A protein surface rich in lysine and arginine poses a chemical problem: those side chains are long, flexible and well solvated, and a binder has to compensate for any water it strips from them. The site considered here, on a BrnT family toxin from Cyanophyceae, mixed such residues with valines and other polar groups across helices, strands and loops.

Target sequence: MYVYTNNVDVVWDPEKARLNLKKHGVRFSDAETVLFDPNALTREDMDSEGEQRFVTVGMDAGDHILVVVYTYRGEYIRLISARSATKREISSRRLSKRRTGSTGML

The starting binder was an antibody Fv: VH: EVQLVESGGGLVQPGGSLRLSCAASGFTFDEYNMNWVRQAPGKGLEWVSWIDNDGLVIYYADSVKGRFTISRDNAKNSLSLQMNSLRDEDTAVYYCAREKDPKVDLGLAVWGQGTTVTVSS VL: DIQMTQSPSSVSASVGDRVTITCRASQGIDDDLAWYQQKPGKAPKFLIYAASTLESGVPSRFSGSGSGTDFTLTISSLQPEDFATYYCLQKDVDVPTFGGGTKVEIK

The two are predicted to dock like this:
């Protein structure tokens, strides 16, 4: 599943954003720009409680590759976590692009 | 000292379920990504699953997708693997493994002793 | 998935011999390759990462080389305690993949 979100409001808990910056060095305000990356790859996951969540690997406005975890709350996207992508995650995103020849397809 | 200890292995019938645990000590558990790796009798090593330090991003080997669930409890310093719909080919020693570095993917530096799962009628 | 082809599958050698083990990746993986030693009944032991960097405490007779697709583990002078099975691991792309293993037997 792929997310292209330039028409969706993105929200977050300010305390979770502060904790995320302390733990991962990533601001949620930078992380939300990943959702506008047309080359981002997104998958839908289920947590242990059956709640849907989404994981997007993409480039932020500052040219950093991030992994952004979020859910939908009605028509809003709510950010849960954001961190720098591992080398393997970056390489897997790059390889997936070459196989499909287009943005966001797996 | 840095240590990983697996438990929960045993004998189970095909189609059954089993939950493995891995207790971590001697390091800041919530900083590290974690892995399960297995080894069938007389065979080589096979990677099974990976979970990031927050417990939010997860990858599985194709052979176990949909049947196995990796999870972690960072407050208890534990890693788990829930195994459902077990098959004969899941018979193996299961290792929990910590990556060498919390930020750079250099390999699996710390291993537990393993716990044995036998799937047999 | 990346396929890791490890060769030979086994080798018999004498103490003091130079032993060379190879891994070949089905696609380029830069230097994102690790080597492990495993003795019977034991967990794997981390030997080498980033293709050529020795883990702390690993004897200097072990060395690794290569980049891209072709990688080599060398034991310059085989010792009795080096009897083991050796595995490579790639961690550059998608899912991590181990090679099939090379069993080193002392004559």
């Amino acid at each position: 599943m792929y997310v292209y979100t330039n028409n969706v409001d993105v929200v977050w808990d300010p305390e979770k954003a502060r904790l995320n910056l302390k733990k991962h060095g990533v601001r949620f305000s930078d992380a939300e720009t990943v959702l506008f990356d047309p080359n981002a790859l997104t998958r839908e996951d289920m947590d242990s409680e059956g709640e849907q969540r989404f994981v997007t690997v993409g480039m932020d406005a500052g040219d950093h590759i991030l992994v952004v975890v979020y859910t939908y709350r009605g028509e809003y996207i709510r950010l849960i976590s954001a961190r720098s992508a591992t080398k393997r995650e970056i390489s897997s995103r790059r390889l997936s692009k070459r196989r499909t020849g287009s943005t966001g397809m797996l | 000292e840095v240590q990983l200890v697996e438990s929960g292995g045993g004998l189970v019938q095909p189609g059954g379920s089993l939950r493995l645990s891995c207790a971590a000590s001697g390091f800041t558990f919530d900083e590290y990504n974690m892995n399960w790796v297995r080894q069938a009798p007389g065979k080589g090593l096979e990677w099974v699953s990976w979970i990031d330090n927050d417990g939010l991003v997860i990858y599985y080997a194709d052979s176990v997708k949909g049947r196995f669930t990796i999870s972690r409890d960072n407050a208890k310093n534990s890693l788990s693997l829930q195994m459902n719909s077990l098959r004969d080919e899941d018979t193996a020693v299961y290792y929990c493994a910590r990556e060498k570095d919390p930020k750079v993917d250099l390999g699996l530096a710390v291993w537990g002793q393993g716990t044995t799962v036998t799937v047999s009628s | 998935d990346i396929q890791m082809t490890q060769s030979p599958s086994s080798v018999s050698a004498s103490v003091g011999d130079r032993v060379t083990i190879t891994c070949r990746a089905s696609q380029g993986i830069d230097d994102d390759l690790a080597w492990y030693q495993q003795k019977p009944g034991k967990a794997p032991k981390f030997l080498i990462y980033a293709a050529s960097t020795l883990e702390s405490g690993v004897p200097s007779r072990f060395s690794g080389s290569g980049s891209g697709t072709d990688f080599t583990l060398t034991i310059s002078s085989l010792q009795p305690e080096d009897f083991a099975t050796y595995y490579c691991l790639q961690k550059d792309v998608d899912v991590p993949t181990f090679g099939g293993g090379t069993k080193v037997e002392i004559k």

All structures and binding outcomes below were computed, not measured. Numbering is sequential along each chain and follows no antibody scheme. Binder residues carry the prefix VH or VL, and unprefixed residues belong to the target. Each candidate was made from, and compared with, the best design so far, called the incumbent.

## Candidate 1: VL Pro96Ala

VL Pro96, in CDR-L3, rested against the target's Arg88. The predicted verdict on the alanine variant was a severely impaired binder. No reliable complex emerged, so the reason can only be inferred: the proline ring may have both shaped the loop and given the arginine a surface to lie on.

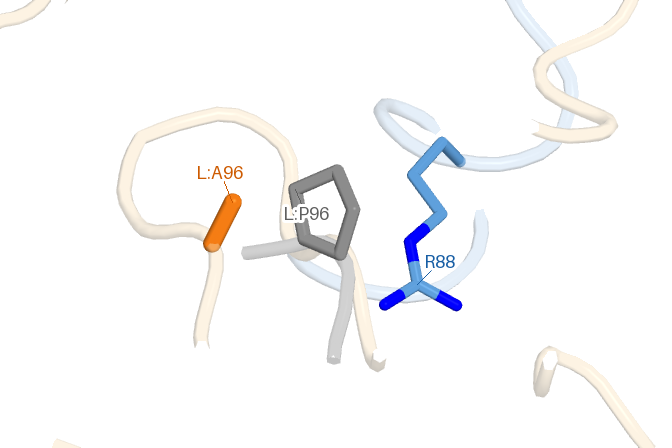
VL Pro96Ala beside Arg88, with the old side chain in gray, the new one in orange and the target residue in blue. Only one of the repeated predictions is pictured each time, with dashes for its possible hydrogen bonds; the text counts only contacts that most of the models share.

## Candidate 2: VH Asp105Tyr

VH Asp105, in CDR-H3, only grazed Arg88. With tyrosine there, predicted affinity went down sharply. The variant could not be placed with confidence. Even a marginal contact may have hidden a useful charge attraction, or the large ring may have lacked room.

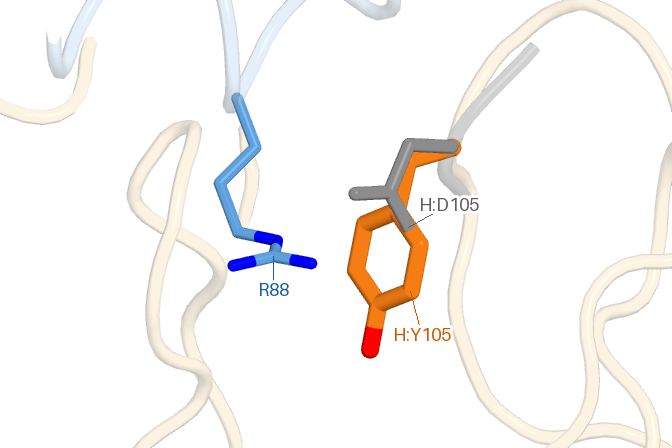
VH Asp105Tyr near Arg88, overlaid on the incumbent's pose.

## Candidate 3: VH Asp54Ser

In CDR-H2, VH Asp54 formed a salt bridge with Lys23 and hydrogen bonds to His24 and Ser81. Once serine was in the sequence, computed affinity was far lower, and the binding geometry became uncertain. A short, neutral hydroxyl probably could not replace a carboxylate serving several partners.

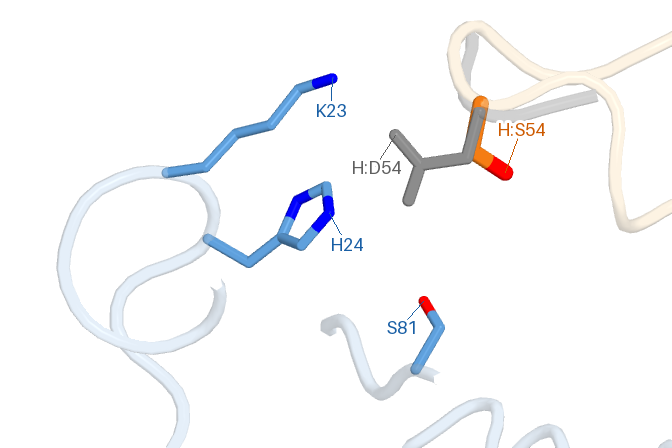
VH Asp54Ser with Lys23, His24 and Ser81.

## Candidate 4: VL Asp92Gly

VL Asp92, in CDR-L3, hydrogen-bonded to Ser91 through both backbone and side chain. For glycine, the predicted call was no real difference, and the incumbent stayed. The backbone bond survived, while elsewhere VH Tyr59 lost its packing against Arg88. The side-chain bond apparently contributed little.

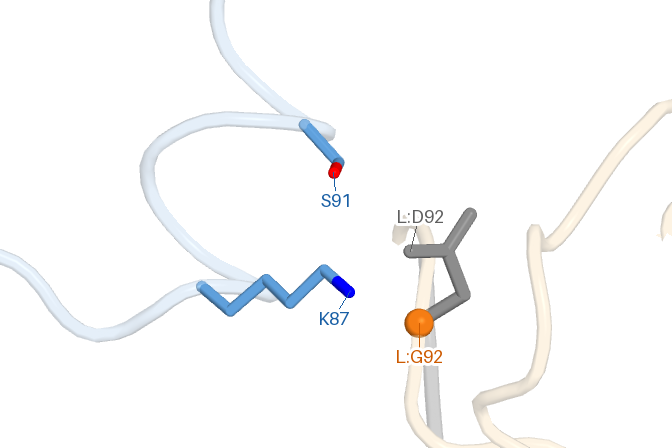
VL Asp92Gly with Lys87 and Ser91.

## Candidate 5: VL Asp92Ser

The same aspartate, with its bonds to Ser91, was next replaced by serine. The modelled verdict was an equivalent binder, and the mutation was not kept. Serine made only glancing contact with Lys87, Arg88, Ser91 and Ser92, suggesting that even the backbone bond was dispensable.

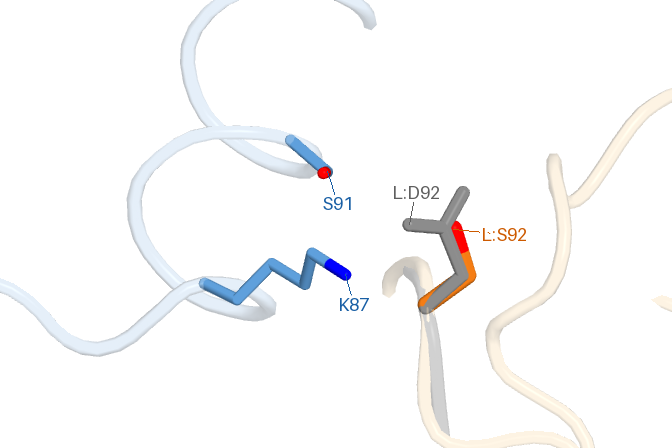
VL Asp92Ser with Lys87 and Ser91.

## Candidate 6: VH Ile58Thr

VH Ile58, in CDR-H2, made a backbone hydrogen bond to Arg43, on a target strand. Under the mutation to threonine, predicted affinity went up, and this candidate became the incumbent. Threonine made the same bond, so the contacts did not explain the gain. Possibly a smaller, polar side chain that remained beta-branched suited these charged surroundings.

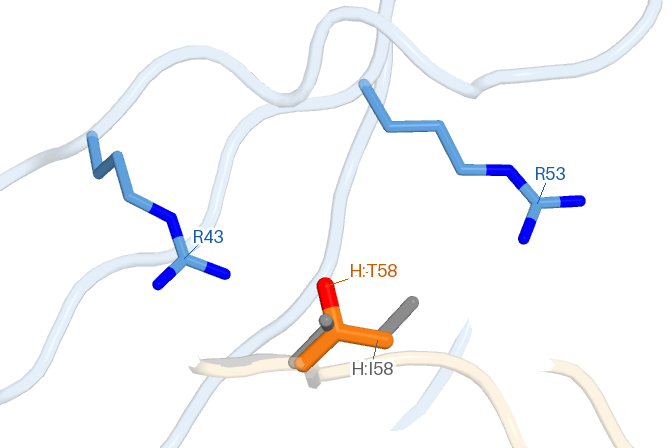
VH Ile58Thr with Arg43 and Arg53.

## Candidate 7: VL Asp32Arg

VL Asp32, in CDR-L1, lay against Lys87 and formed a salt bridge with it. Once arginine took its place, expected affinity was much lower, with no trustworthy pose. Reversing the charge presumably turned attraction into repulsion beside a strongly basic stretch of the target.

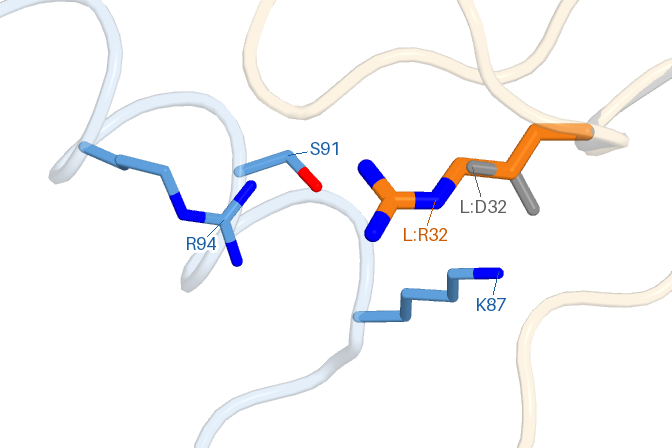
VL Asp32Arg overlaid on the incumbent's pose, with Lys87, Ser91 and Arg94.

## Candidate 8: VL Pro96Met

Here methionine replaced the proline that supported Arg88. The predicted call was worse. Methionine scarcely reached the arginine, and a new hydrogen bond from VH Asp105 to the backbone of Lys87 did not make up the loss. Since both a small and a long nonpolar replacement fell short, proline's shape and rigidity probably mattered more than hydrophobicity alone.

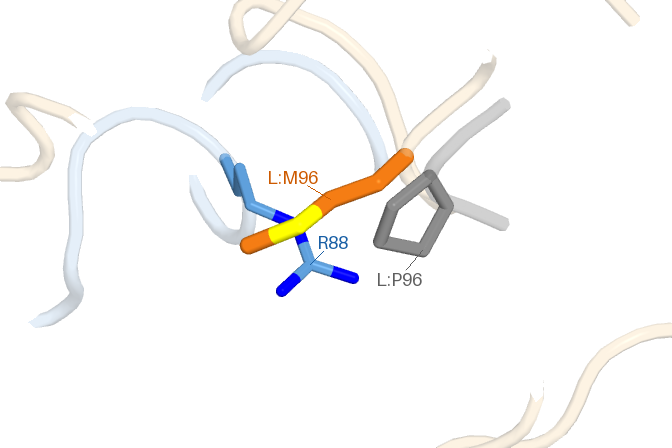
VL Pro96Met beside Arg88.

## Candidate 9: VH Asp52Glu

VH Asp52, in CDR-H2, packed against Arg83 and paired with its charge. The computed verdict on glutamate was a greatly impaired binder. Both the packing and the salt bridge persisted, leaving the loss unexplained by contacts. The extra methylene may have strained a closely fitted arrangement, a reminder that conserving charge does not conserve geometry.

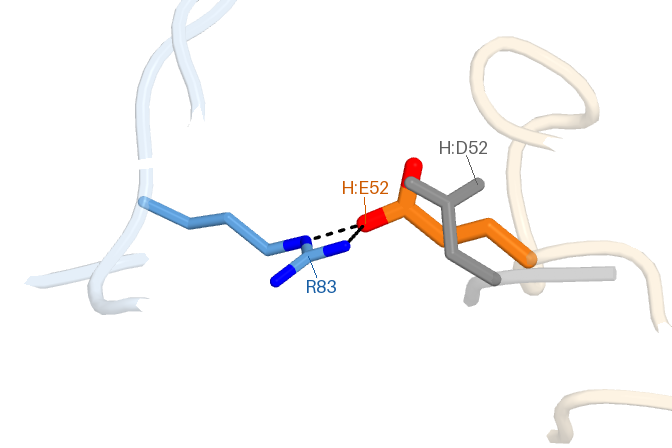
VH Asp52Glu beside Arg83.

## Candidate 10: VH Val57Gly

VH Val57, also in CDR-H2, made a nonpolar contact with Val55 on a target strand. With glycine substituted, predicted affinity fell steeply, and no dependable complex was obtained. Deleting the side chain likely removed hydrophobic packing and may also have loosened the loop.

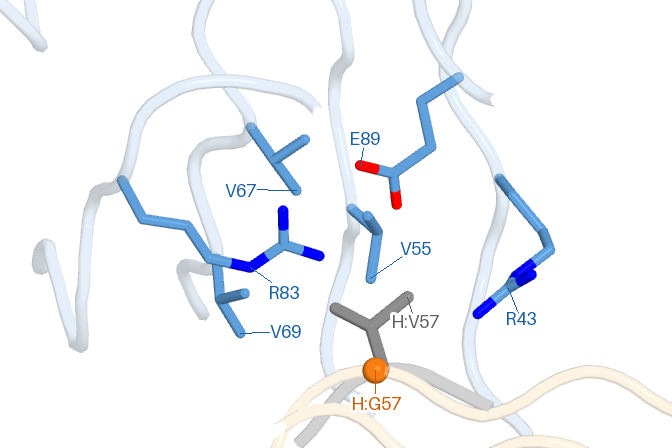
VH Val57Gly overlaid on the incumbent's pose, among target residues including Val55, Val67 and Val69.

## Candidate 11: VH Tyr59Phe

In the incumbent, VH Tyr59 of CDR-H2 leaned on Glu89, a helix residue, and hydrogen-bonded to it. Once phenylalanine was in place, modelled affinity was far lower, and the binder's position was uncertain. Phenylalanine lacks only the hydroxyl, which pointed to that hydrogen bond as an important anchor.

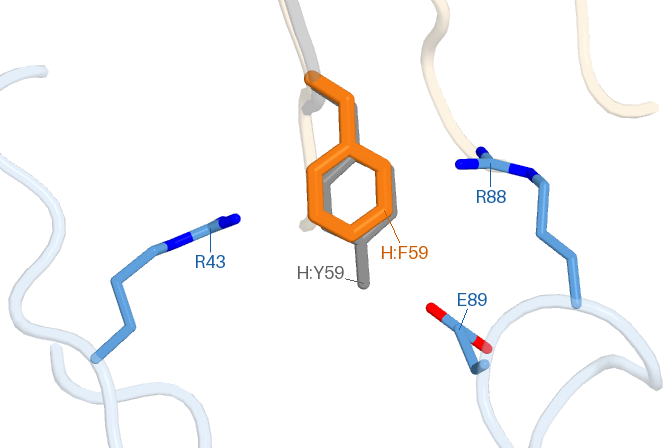
VH Tyr59Phe overlaid on the incumbent's pose, with Arg43, Arg88 and Glu89.

## Candidate 12: VH Trp50Leu

VH Trp50, in CDR-H2, lightly brushed Arg83, Thr86, Arg88 and Glu89. For leucine, the call was weaker predicted binding. Only a faint contact with Arg88 remained. The broad indole may have filled space or braced neighboring binder residues without making any strong contact itself.

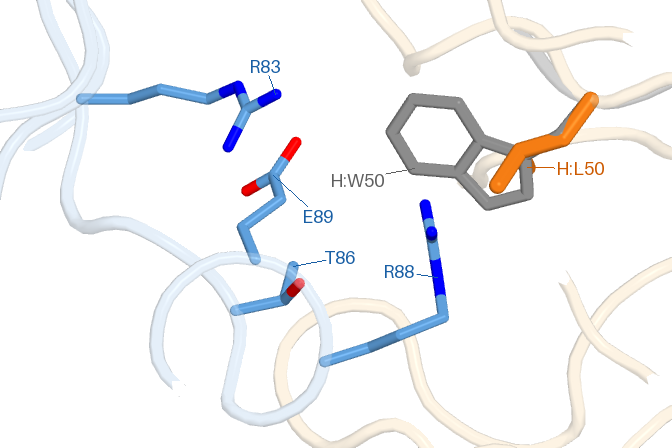
VH Trp50Leu with Arg83, Thr86, Arg88 and Glu89.

## Candidate 13: VL Lys91Tyr

VL Lys91, in CDR-L3, sat at the edge of contact with Arg88. The predicted verdict on tyrosine was an improved binder, which became the incumbent and retained VH Ile58Thr. Tyrosine was likewise only in marginal contact with Arg88. Elsewhere, VH Tyr59 gained packing against Met105, and VL Asp32 lost its packing against Lys87. One plausible benefit was the removal of a positive charge near the arginine.

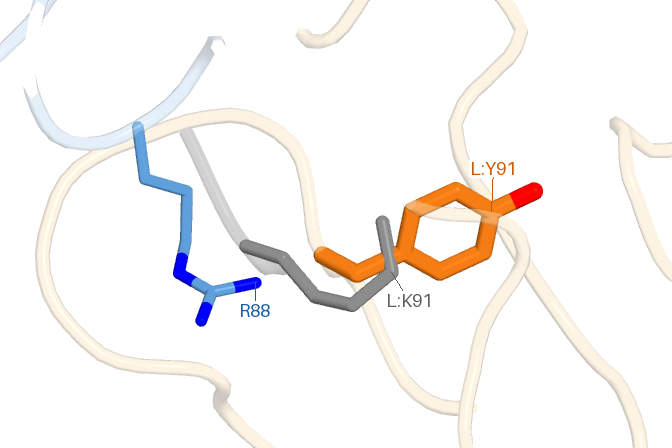
VL Lys91Tyr beside Arg88.

## Candidate 14: VH Tyr59Trp

VH Tyr59 now lay against both Glu89 and Met105, still hydrogen-bonded to the glutamate. Under the mutation to tryptophan, computed affinity went down.

The indole packed against Arg43 instead, and the interface rearranged. VH Thr58 gained a hydrogen bond to Asp45, VL Asp32 regained packing with Lys87, and VL Val93 met Leu95. Meanwhile, VH Asp30 lost a backbone hydrogen bond to Lys23, and VL Asp92 lost a salt bridge with Lys87. As with phenylalanine, an aromatic ring seemed insufficient without tyrosine's bond to Glu89.

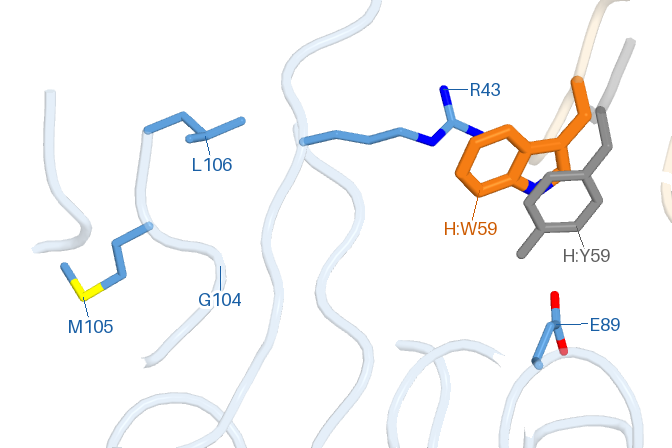
VH Tyr59Trp with Arg43, Glu89, Gly104, Met105 and Leu106.

## Candidate 15: VH Asn53Ser

VH Asn53, in CDR-H2, just skimmed Lys23 and His24. Once serine was in the sequence, predicted affinity was higher, and the mutation was kept. VH Ser53 made a backbone hydrogen bond to Lys23. The smaller side chain may have let the loop settle closer to the target helix.

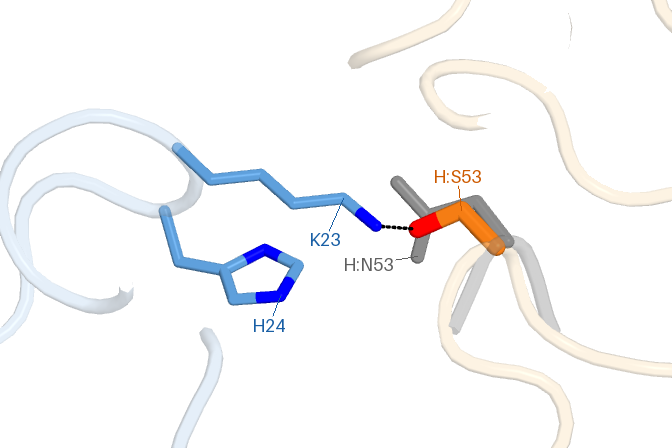
VH Asn53Ser with Lys23 and His24.

## The resulting design

The best design overall carried VH Asn53Ser + VH Ile58Thr + VL Lys91Tyr and was predicted to bind far better than the starting Fv.

Final sequence: VH: EVQLVESGGGLVQPGGSLRLSCAASGFTFDEYNMNWVRQAPGKGLEWVSWIDSDGLVTYYADSVKGRFTISRDNAKNSLSLQMNSLRDEDTAVYYCAREKDPKVDLGLAVWGQGTTVTVSS VL: DIQMTQSPSSVSASVGDRVTITCRASQGIDDDLAWYQQKPGKAPKFLIYAASTLESGVPSRFSGSGSGTDFTLTISSLQPEDFATYYCLQYDVDVPTFGGGTKVEIK

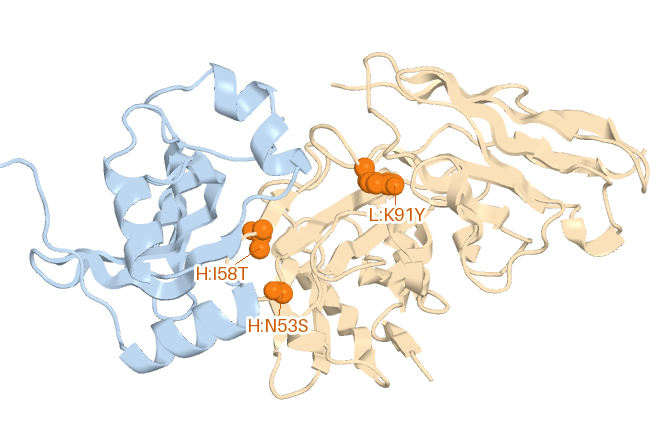
The whole final complex, with the target in pale blue, the binder in pale orange and the side chains that differ from the start as orange spheres.

## What the target wanted

The predictions favored carboxylates facing the target's basic residues: VH Asp52 at Arg83, VH Asp54 at Lys23 and His24, VL Asp32 at Lys87, and VH Asp105, which formed a salt bridge with Arg88 in the final complex. VL Asp30 and VL Asp92 also paired with Lys87 there, although the former was never varied and the latter had been replaceable in the starting design.

Around those charges, the models preferred specific shapes: VH Val57 against Val55, VL Pro96 against Arg88, a bulky VH Trp50, and VH Tyr59 with its hydroxyl on Glu89. VH Leu56 added an untested nonpolar contact with Val69. Small polar residues did better at VH positions 53 and 58, where the backbone made the bonds, and tyrosine outperformed lysine at VL position 91.

The changes to avoid, on these predictions, were placing positive charge near Lys87 or Arg88, neutralizing or lengthening an anchoring aspartate, trimming the nonpolar side chains at VH positions 50 and 57, replacing VL Pro96, and treating another aromatic residue as a substitute for VH Tyr59.